The starting design is a 64-residue minibinder against the DNA-directed RNA polymerase subunit Rpo7 from TACK group archaea. Its extended N-terminal segment runs along the target's first strand, while two helices and a short tail cover the neighbouring surface.

Target sequence: MFYRYRVVDIVNIKPKMFREDLQEAAWRQLRDKYVGLPHKDLGYVIMISRPKVDTFGKIIAEDGSSNHKAEFYVYSFKPVKGEVLEGTVVEIQNFGVFIRIAGADALAHKSVLMDDVVDINRVEKMVIGRKSRRILRVGDVVRGRVVDVALPKKNSLMKIALYMKSPYLGKIEWIMDNIYGQKVEAGGEEK

Starting binder: GLRLREFSQPLSFPRVDSEEEVLRIAGRIRRVAEEDQARGELSEEEVEIVYQFALNFLKPQYFQ

The predicted pose of the binder on its target:
């Protein structure tokens, strides 16, 4: 699901940055803190708005820096159980497959990769269906349904369990075969 | 520290049944971001980033 949050945070401005425009310095720091990163309360942060920064700062005695209150909007994405997500296979292990999805780390257990019994070859970095002979490799694009979402630990990606065992899920080429592979060939059509 | 204002509005739904619905929902997300752009709080490029992210993540939903 996509969200827009109203957020208040504190920006610390170092003395060496005092000659910079306050709004620009705060914007740069907040962008670096949030954009493209997971947050346990916000989810994956896609973008933030430029902040309204309080020009009245509180001086920090230890280093002469200044703390300023900043208010801004956050656009974020949180995976939800039942959603279908698309990602790239990044690692194959004996228990399953890791899939990189923007904003999340996902795992699909070997038992839910396809409607088949699978053999996993870690040396060749592939999964092979015994009956179907379907192959899944690192670098393949896959679709999976979210069956579980674990709350992220500090500064970690969300952990997602994916299910790929259906005609509309799995490796993209398998999905296309399932949808279009049963078409009756017309005379003169190419394969 | 961070303080959330409890004004989180969902901009999308977890289930989407067609490409037309993907475009409608992503278009709504874009329009919300364009209101922030109109206040000078987002650039046109930043609105486009939010829109494209929404399209890419909503597109697979209608394969359910």
């Amino acid at each position: 699901m996509f969200y827009r949050y109203r957020v208040v945070d504190i920006v610390n401005i170092k003395p060496k940055m005092f000659r910079e425009d306050l709004q620009e310095a705060a914007w740069r720091q907040l962008r670096d803190k949030y954009v493209g990163l997971p947050h346990k309360d916000l989810g994956y942060v896609i973008m933030i708005s430029r902040p309204k920064v309080d020009t009245f700062g509180k001086i920090i005695a230890e280093d002469g820096s200044s703390n300023h209150k900043a208010e801004f909007y956050v656009y974020s994405f949180k995976p939800v159980k039942g959603e279908v997500l698309e990602g790239t296979v990044v690692e194959i292990q004996n228990f399953g497959v890791f899939i990189r999805i923007a904003g999340a780390d996902a795992l699909a257990h070997k038992s839910v990769l396809m409607d088949d019994v699978v053999d996993i070859n870690r040396v060749e970095k592939m999964v092979i269906g015994r009956k179907s002979r379907r192959i899944l490799r690192v670098g393949d694009v896959v679709r999976g349904r979210v069956v579980d979402v674990a709350l992220p630990k500090k500064n970690s990606l969300m952990k997602i369990a994916l299910y790929m065992k259906s005609p509309y899920l799995g490796k993209i080429e398998w999905i296309m075969d399932n949808i279009y592979g049963q078409k009756v060939e017309a005379g003169g059509e190419e394969k | 520290g961070l303080r959330l204002r409890e004004f989180s509005q969902p901009l999308s739904f977890p289930r989407v049944d067609s490409e037309e619905e993907v475009l409608r929902i992503a278009g709504r997300i874009r329009r919300v971001a364009e209101e922030d752009q109109a206040r000078g709080e987002l650039s046109e490029e930043e609105v486009e980033i939010v829109y494209q992210f929404a399209l890419n993540f909503l597109k697979p939903q209608y394969f359910q």

Binder Leu11 lies against target Phe2, Tyr3, Arg4 and Tyr75, and both helices also reach Phe2 and Tyr75. All structures and binding effects here are computed, and would need confirming by experiment.

## Round 1: Phe63 to Leu

Relative to the starting design, Phe63 to Leu gives a binder predicted to be equivalent. The ring rests on target Arg143, whereas leucine only grazes target Tyr168 and Ile179, suggesting that the ring's contact is dispensable. The start remains the incumbent, the best design so far.

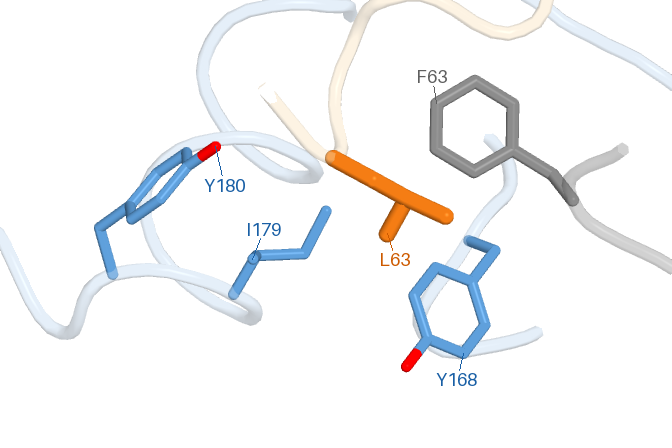
Phe63 (gray) to Leu (orange) near target Tyr168, Ile179 and Tyr180 (blue), with the old binder superposed on the new pose. In every panel, a dashed line is a polar contact in that particular model; a bond that most other predictions lack is treated as absent in the text.

## Round 2: Arg5 to Glu, Phe13 to Glu

This double variant is expected to bind better, and becomes the incumbent. Binder Arg5 lies against target Arg6 and near target Lys69; glutamate replaces that crowding of positive charge with a salt bridge to Arg6. Position 13 only brushes target Met1 either way, so position 5 is the likelier contributor, though neither is tested alone.

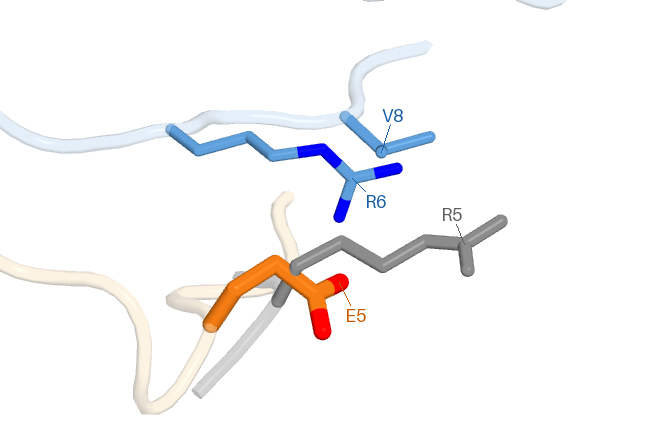
Arg5 to Glu beside target Arg6 and Val8.

## Round 3: Phe7 to Gly

What Phe7 to Gly does is boost predicted binding, and it is carried forward. The ring's packing on target Arg6 goes, as does binder Glu5's salt bridge, but binder Glu6 and Ser8 gain hydrogen bonds to that residue. Glycine's flexibility may let the chain settle along the strand.

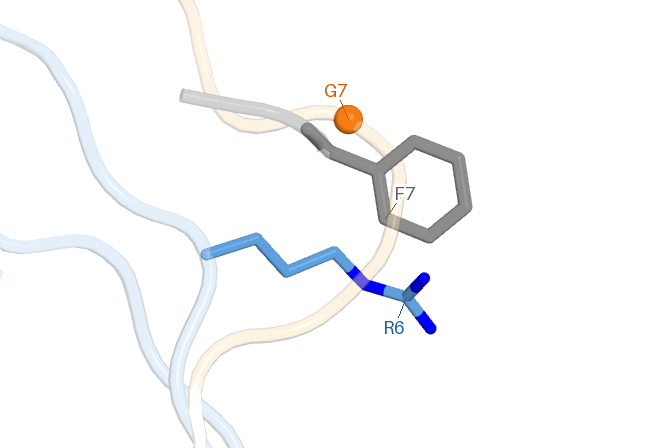
Phe7 to Gly beside target Arg6.

## Round 4: Arg3 to Glu

With Arg3 to Glu, modelled binding is about as strong as in the incumbent, which stays. A like-charge approach to target Lys69 disappears, while the backbone hydrogen bond to target Val8 persists. The main chain seems to matter more here than the charge.

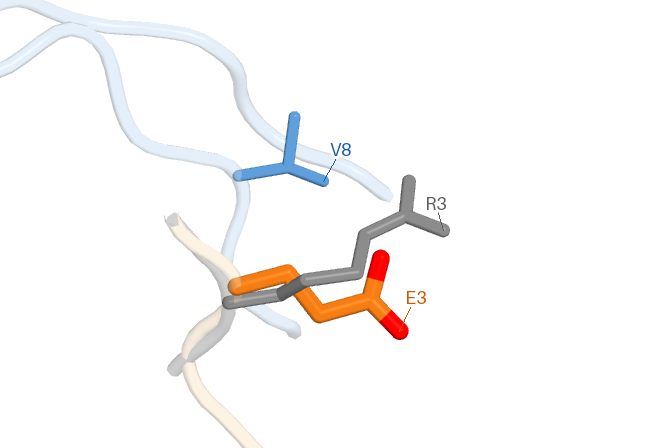
Arg3 to Glu beside target Val8.

## Round 5: Glu6 to Asp, Leu42 to Gly

Against the incumbent, these substitutions make a far poorer binder in the prediction. The variant cannot be placed reliably, so only the old contacts guide us. Binder Glu6 bonds to target Arg6 through its backbone, which aspartate could also do. Binder Leu42 covers target Ser49 and Tyr75, making the loss of its side chain the likelier cause.

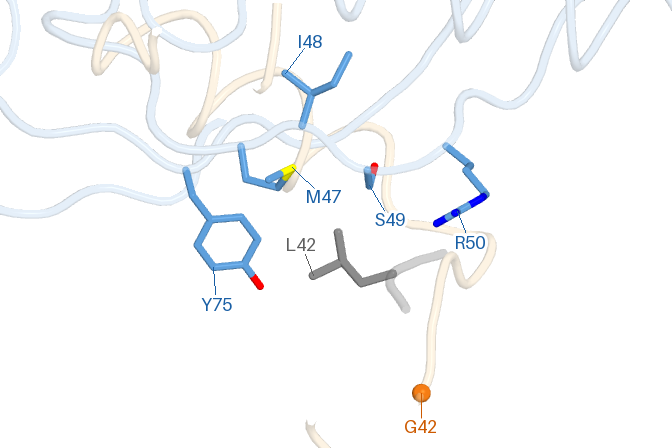
Leu42 to Gly, superposed on the earlier pose, near target Met47, Ser49, Arg50 and Tyr75.

## Round 6: Asp36 to Ile, Val50 to Leu

This variant is predicted to bind far worse, and finds no dependable pose. Binder Asp36 forms a salt bridge with target Arg4 and a hydrogen bond to target Tyr75, neither possible for isoleucine's side chain. Binder Val50 fits against target Met47 and Tyr75, where leucine may be too large. Either change could be responsible.

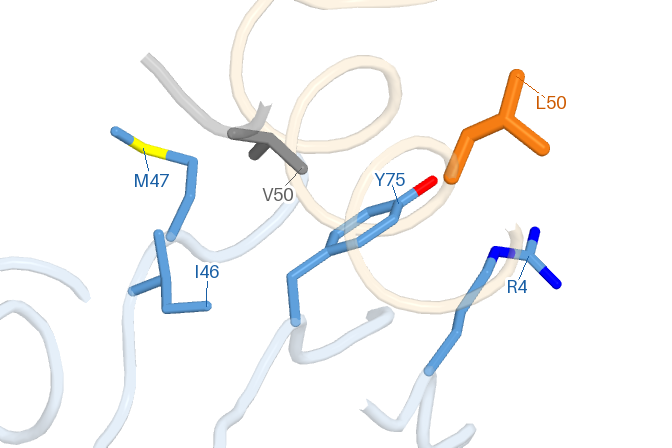
Val50 to Leu, superposed on the earlier pose, near target Arg4, Ile46, Met47 and Tyr75.

## Round 7: Arg3 to Leu, Leu11 to Tyr

The effect of this pair is to reduce computed binding sharply. Neither new residue keeps a stable contact, and backbone bonds to target Phe2, Arg6 and Val8 are lost. Since position 3 accepts glutamate, the likelier explanation is that tyrosine overfills the site of Leu11 and lifts the segment away.

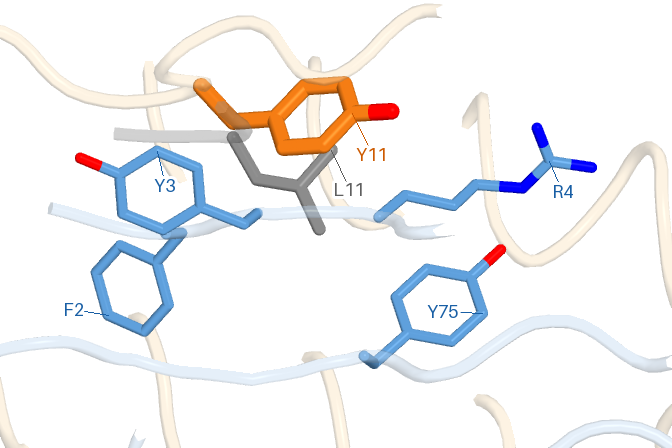
Leu11 to Tyr with target Phe2, Tyr3, Arg4 and Tyr75.

## Round 8: Gln9 to Asp, Pro14 to Met

In this variant, the predicted association is weaker than in the incumbent. Binder position 9 loses its backbone bond to target Arg4, and position 14 shifts from target Met1 to Val80. Aspartate is a poor strand former and proline restrains the chain, so both substitutions could loosen the pairing.

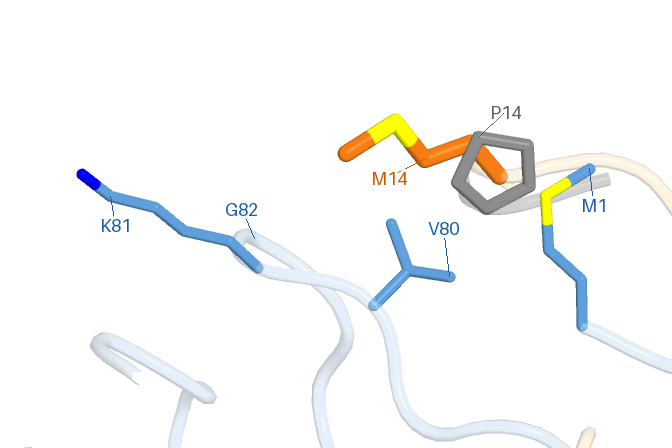
Pro14 to Met near target Met1, Val80, Lys81 and Gly82.

## Round 9: Gln61 to Phe

Compared with the incumbent, Gln61 to Phe yields a poorer predicted binder. Glutamine lies against target Val84, whereas the ring only skims Val84 and target Arg143. The added hydrophobic surface apparently finds nowhere to bury itself.

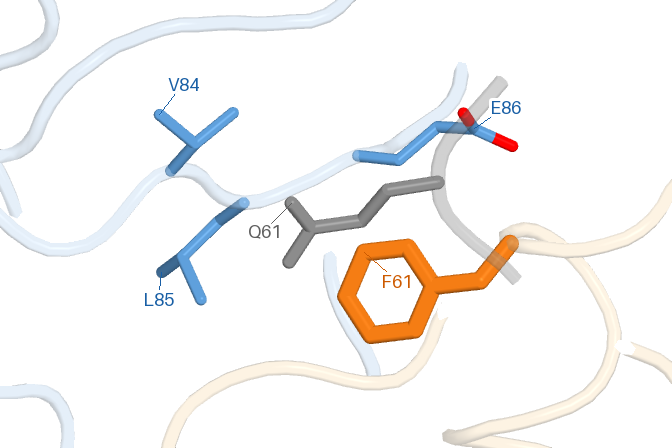
Gln61 to Phe near target Val84, Leu85 and Glu86, with the old binder superposed on the new pose.

## Round 10: Leu2 to Val

The Leu2 to Val variant is expected to bind about equally, so leucine stays. Valine keeps the contact with target Tyr34 but no longer reaches target Val7, suggesting some slack at this end of the interface.

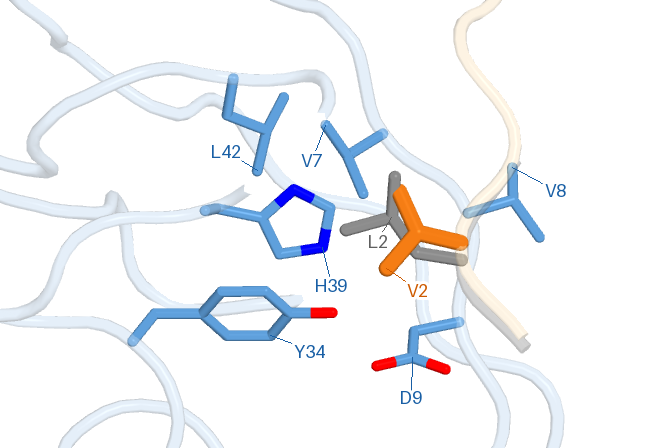
Leu2 to Val near target Val7, Asp9, Tyr34 and His39.

## Round 11: Ser8 to Tyr, Ser12 to Met

What these substitutions do is reduce modelled binding. Binder Ser8 and Ser12 hydrogen-bond to the backbone of target Arg6 and Phe2, respectively. Both bonds give way to packing, tyrosine on target Tyr3 and methionine on target Met1 and Phe2. Small hydroxyl groups probably suit this strand edge better, though their separate contributions are unknown.

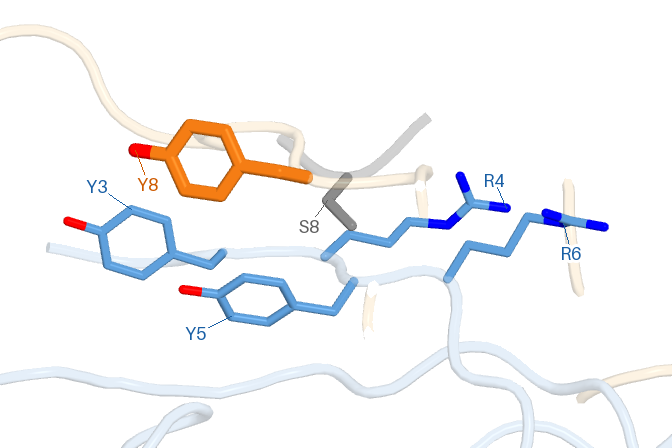
Ser8 to Tyr along target Tyr3, Arg4, Tyr5 and Arg6.

## Round 12: Asp36 to Leu

With Asp36 to Leu, predicted binding is far weaker than in the incumbent, and no reliable pose emerges. Leucine resembles aspartate in shape but cannot make its bonds to target Arg4 and Tyr75. This single substitution points to the carboxylate as an anchor, consistent with round 6.

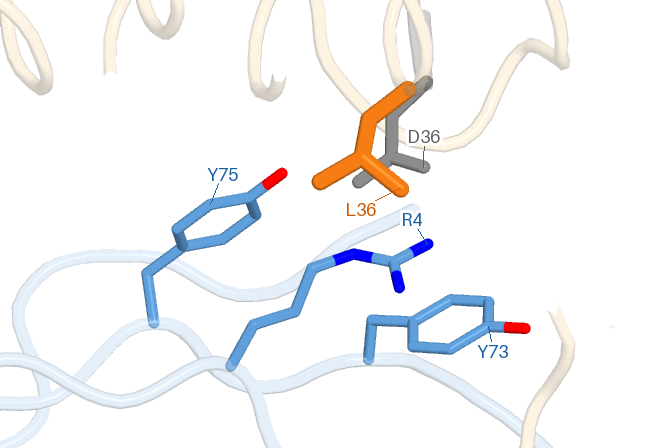
Asp36 to Leu, superposed on the earlier pose, near target Arg4, Tyr73 and Tyr75.

## Round 13: Ala54 to Leu, Gln61 to Ile

Relative to the incumbent, this pair is computed to make a far poorer binder. Binder position 54 still touches target Phe2, although leucine may crowd it, and position 61 moves from target Val84 to Glu86. Leaving Val84 echoes round 9, but the contacts do not explain so large a drop.

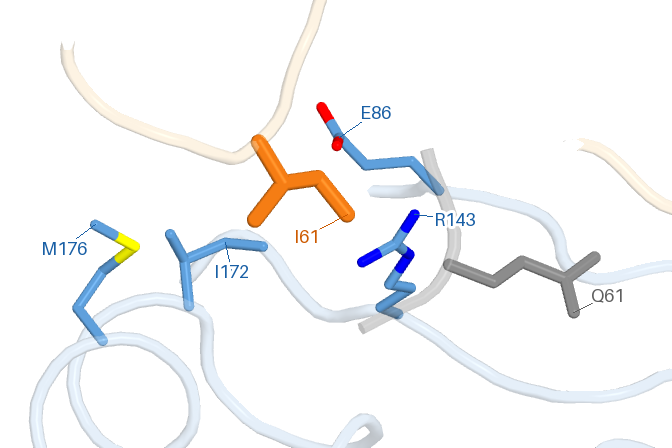
Gln61 to Ile near target Glu86, Arg143, Ile172 and Met176, with the old binder superposed on the new pose.

## Round 14: Phe53 to Leu, Phe57 to Thr

This variant is predicted to bind better, and becomes the incumbent. Binder Leu53 keeps target Phe2, Ile46 and Ala102 while giving up Tyr44 and Phe77. Binder Thr57 still touches target Phe2 and Phe77, loses Ala102, and adds a main-chain hydrogen bond with target Glu86. The smaller side chains may together let the helix seat more closely.

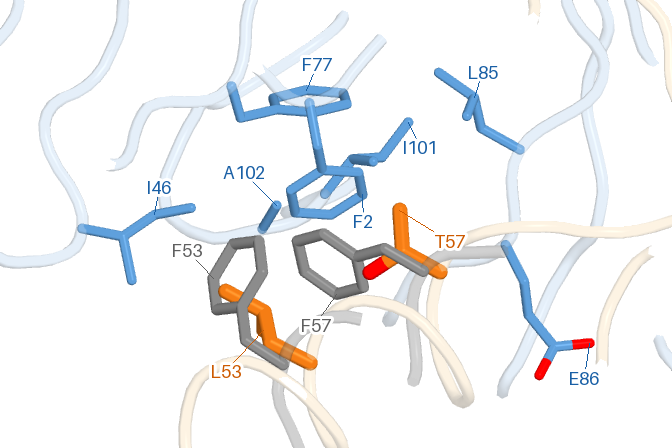
Phe53 to Leu and Phe57 to Thr among target Phe2, Ile46, Phe77, Glu86 and Ala102.

## Round 15: Gly7 to Asp, Leu11 to Val

Together, these substitutions cut predicted binding severely. Binder Asp7 gains a salt bridge to target Arg4, but binder Val11 holds none of leucine's contacts, including the backbone bond to target Phe2. Valine is plausibly too short, though losing glycine's flexibility may also cost something.

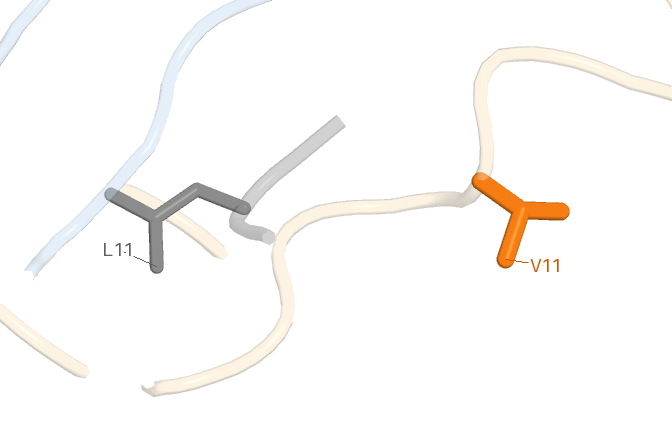
Leu11 to Val, with the old binder superposed on the new pose and no target residue close enough to draw.

## Round 16: Leu11 to Ile

In the Leu11 to Ile variant, modelled binding is weaker than in the incumbent. Isoleucine keeps the same partners, yet binder Leu53 loses target Phe2 and binder Gln61 loses its hydrogen bond to target Arg145. Branching nearer the backbone may shift how the binder sits.

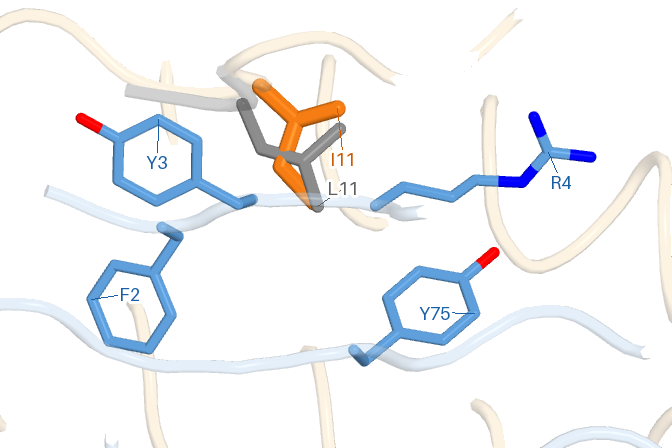
Leu11 to Ile against target Phe2, Tyr3, Arg4 and Tyr75.

## What this target wants

The best design is that of round 14, predicted to bind far better than the start. It carries Arg5 to Glu, Phe7 to Gly, Phe13 to Glu, Phe53 to Leu and Phe57 to Thr.

Final binder: GLRLEEGSQPLSEPRVDSEEEVLRIAGRIRRVAEEDQARGELSEEEVEIVYQLALNTLKPQYFQ

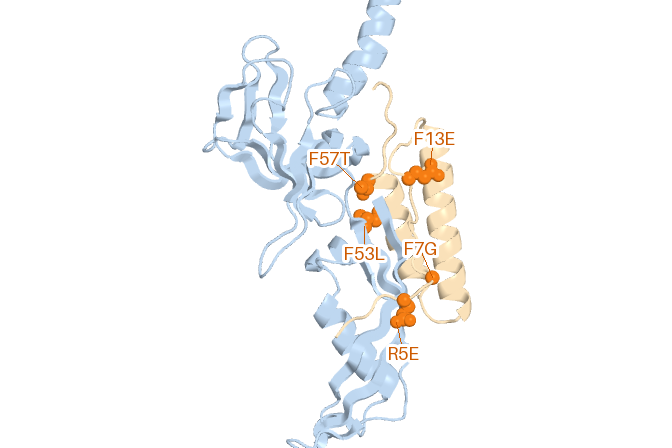
The final complex, with the target pale blue, the binder pale orange and side chains that differ from the start as orange spheres.

The predictions favor a binder that pairs its backbone with the target's first strand and holds target Arg4 and Tyr75 through leucine at 11 and aspartate at 36. Along that strand they prefer glycine at 7 and, on the evidence of paired substitutions, glutamate at 5 and serines at 8 and 12. Around target Phe2, leucine at 53 with threonine at 57 fares better than two aromatic rings, and glutamine suits position 61 beside target Val84.

Binder Gln9, Pro14, Leu42, Val50 and Ala54 are prudent to keep, though none is tested alone, while positions 2, 3 and 63 tolerate the alternatives tried. The predictions argue against reshaping Leu11, putting hydrophobic side chains at 36 or 61, and trading the strand's hydrogen bonds for bulk.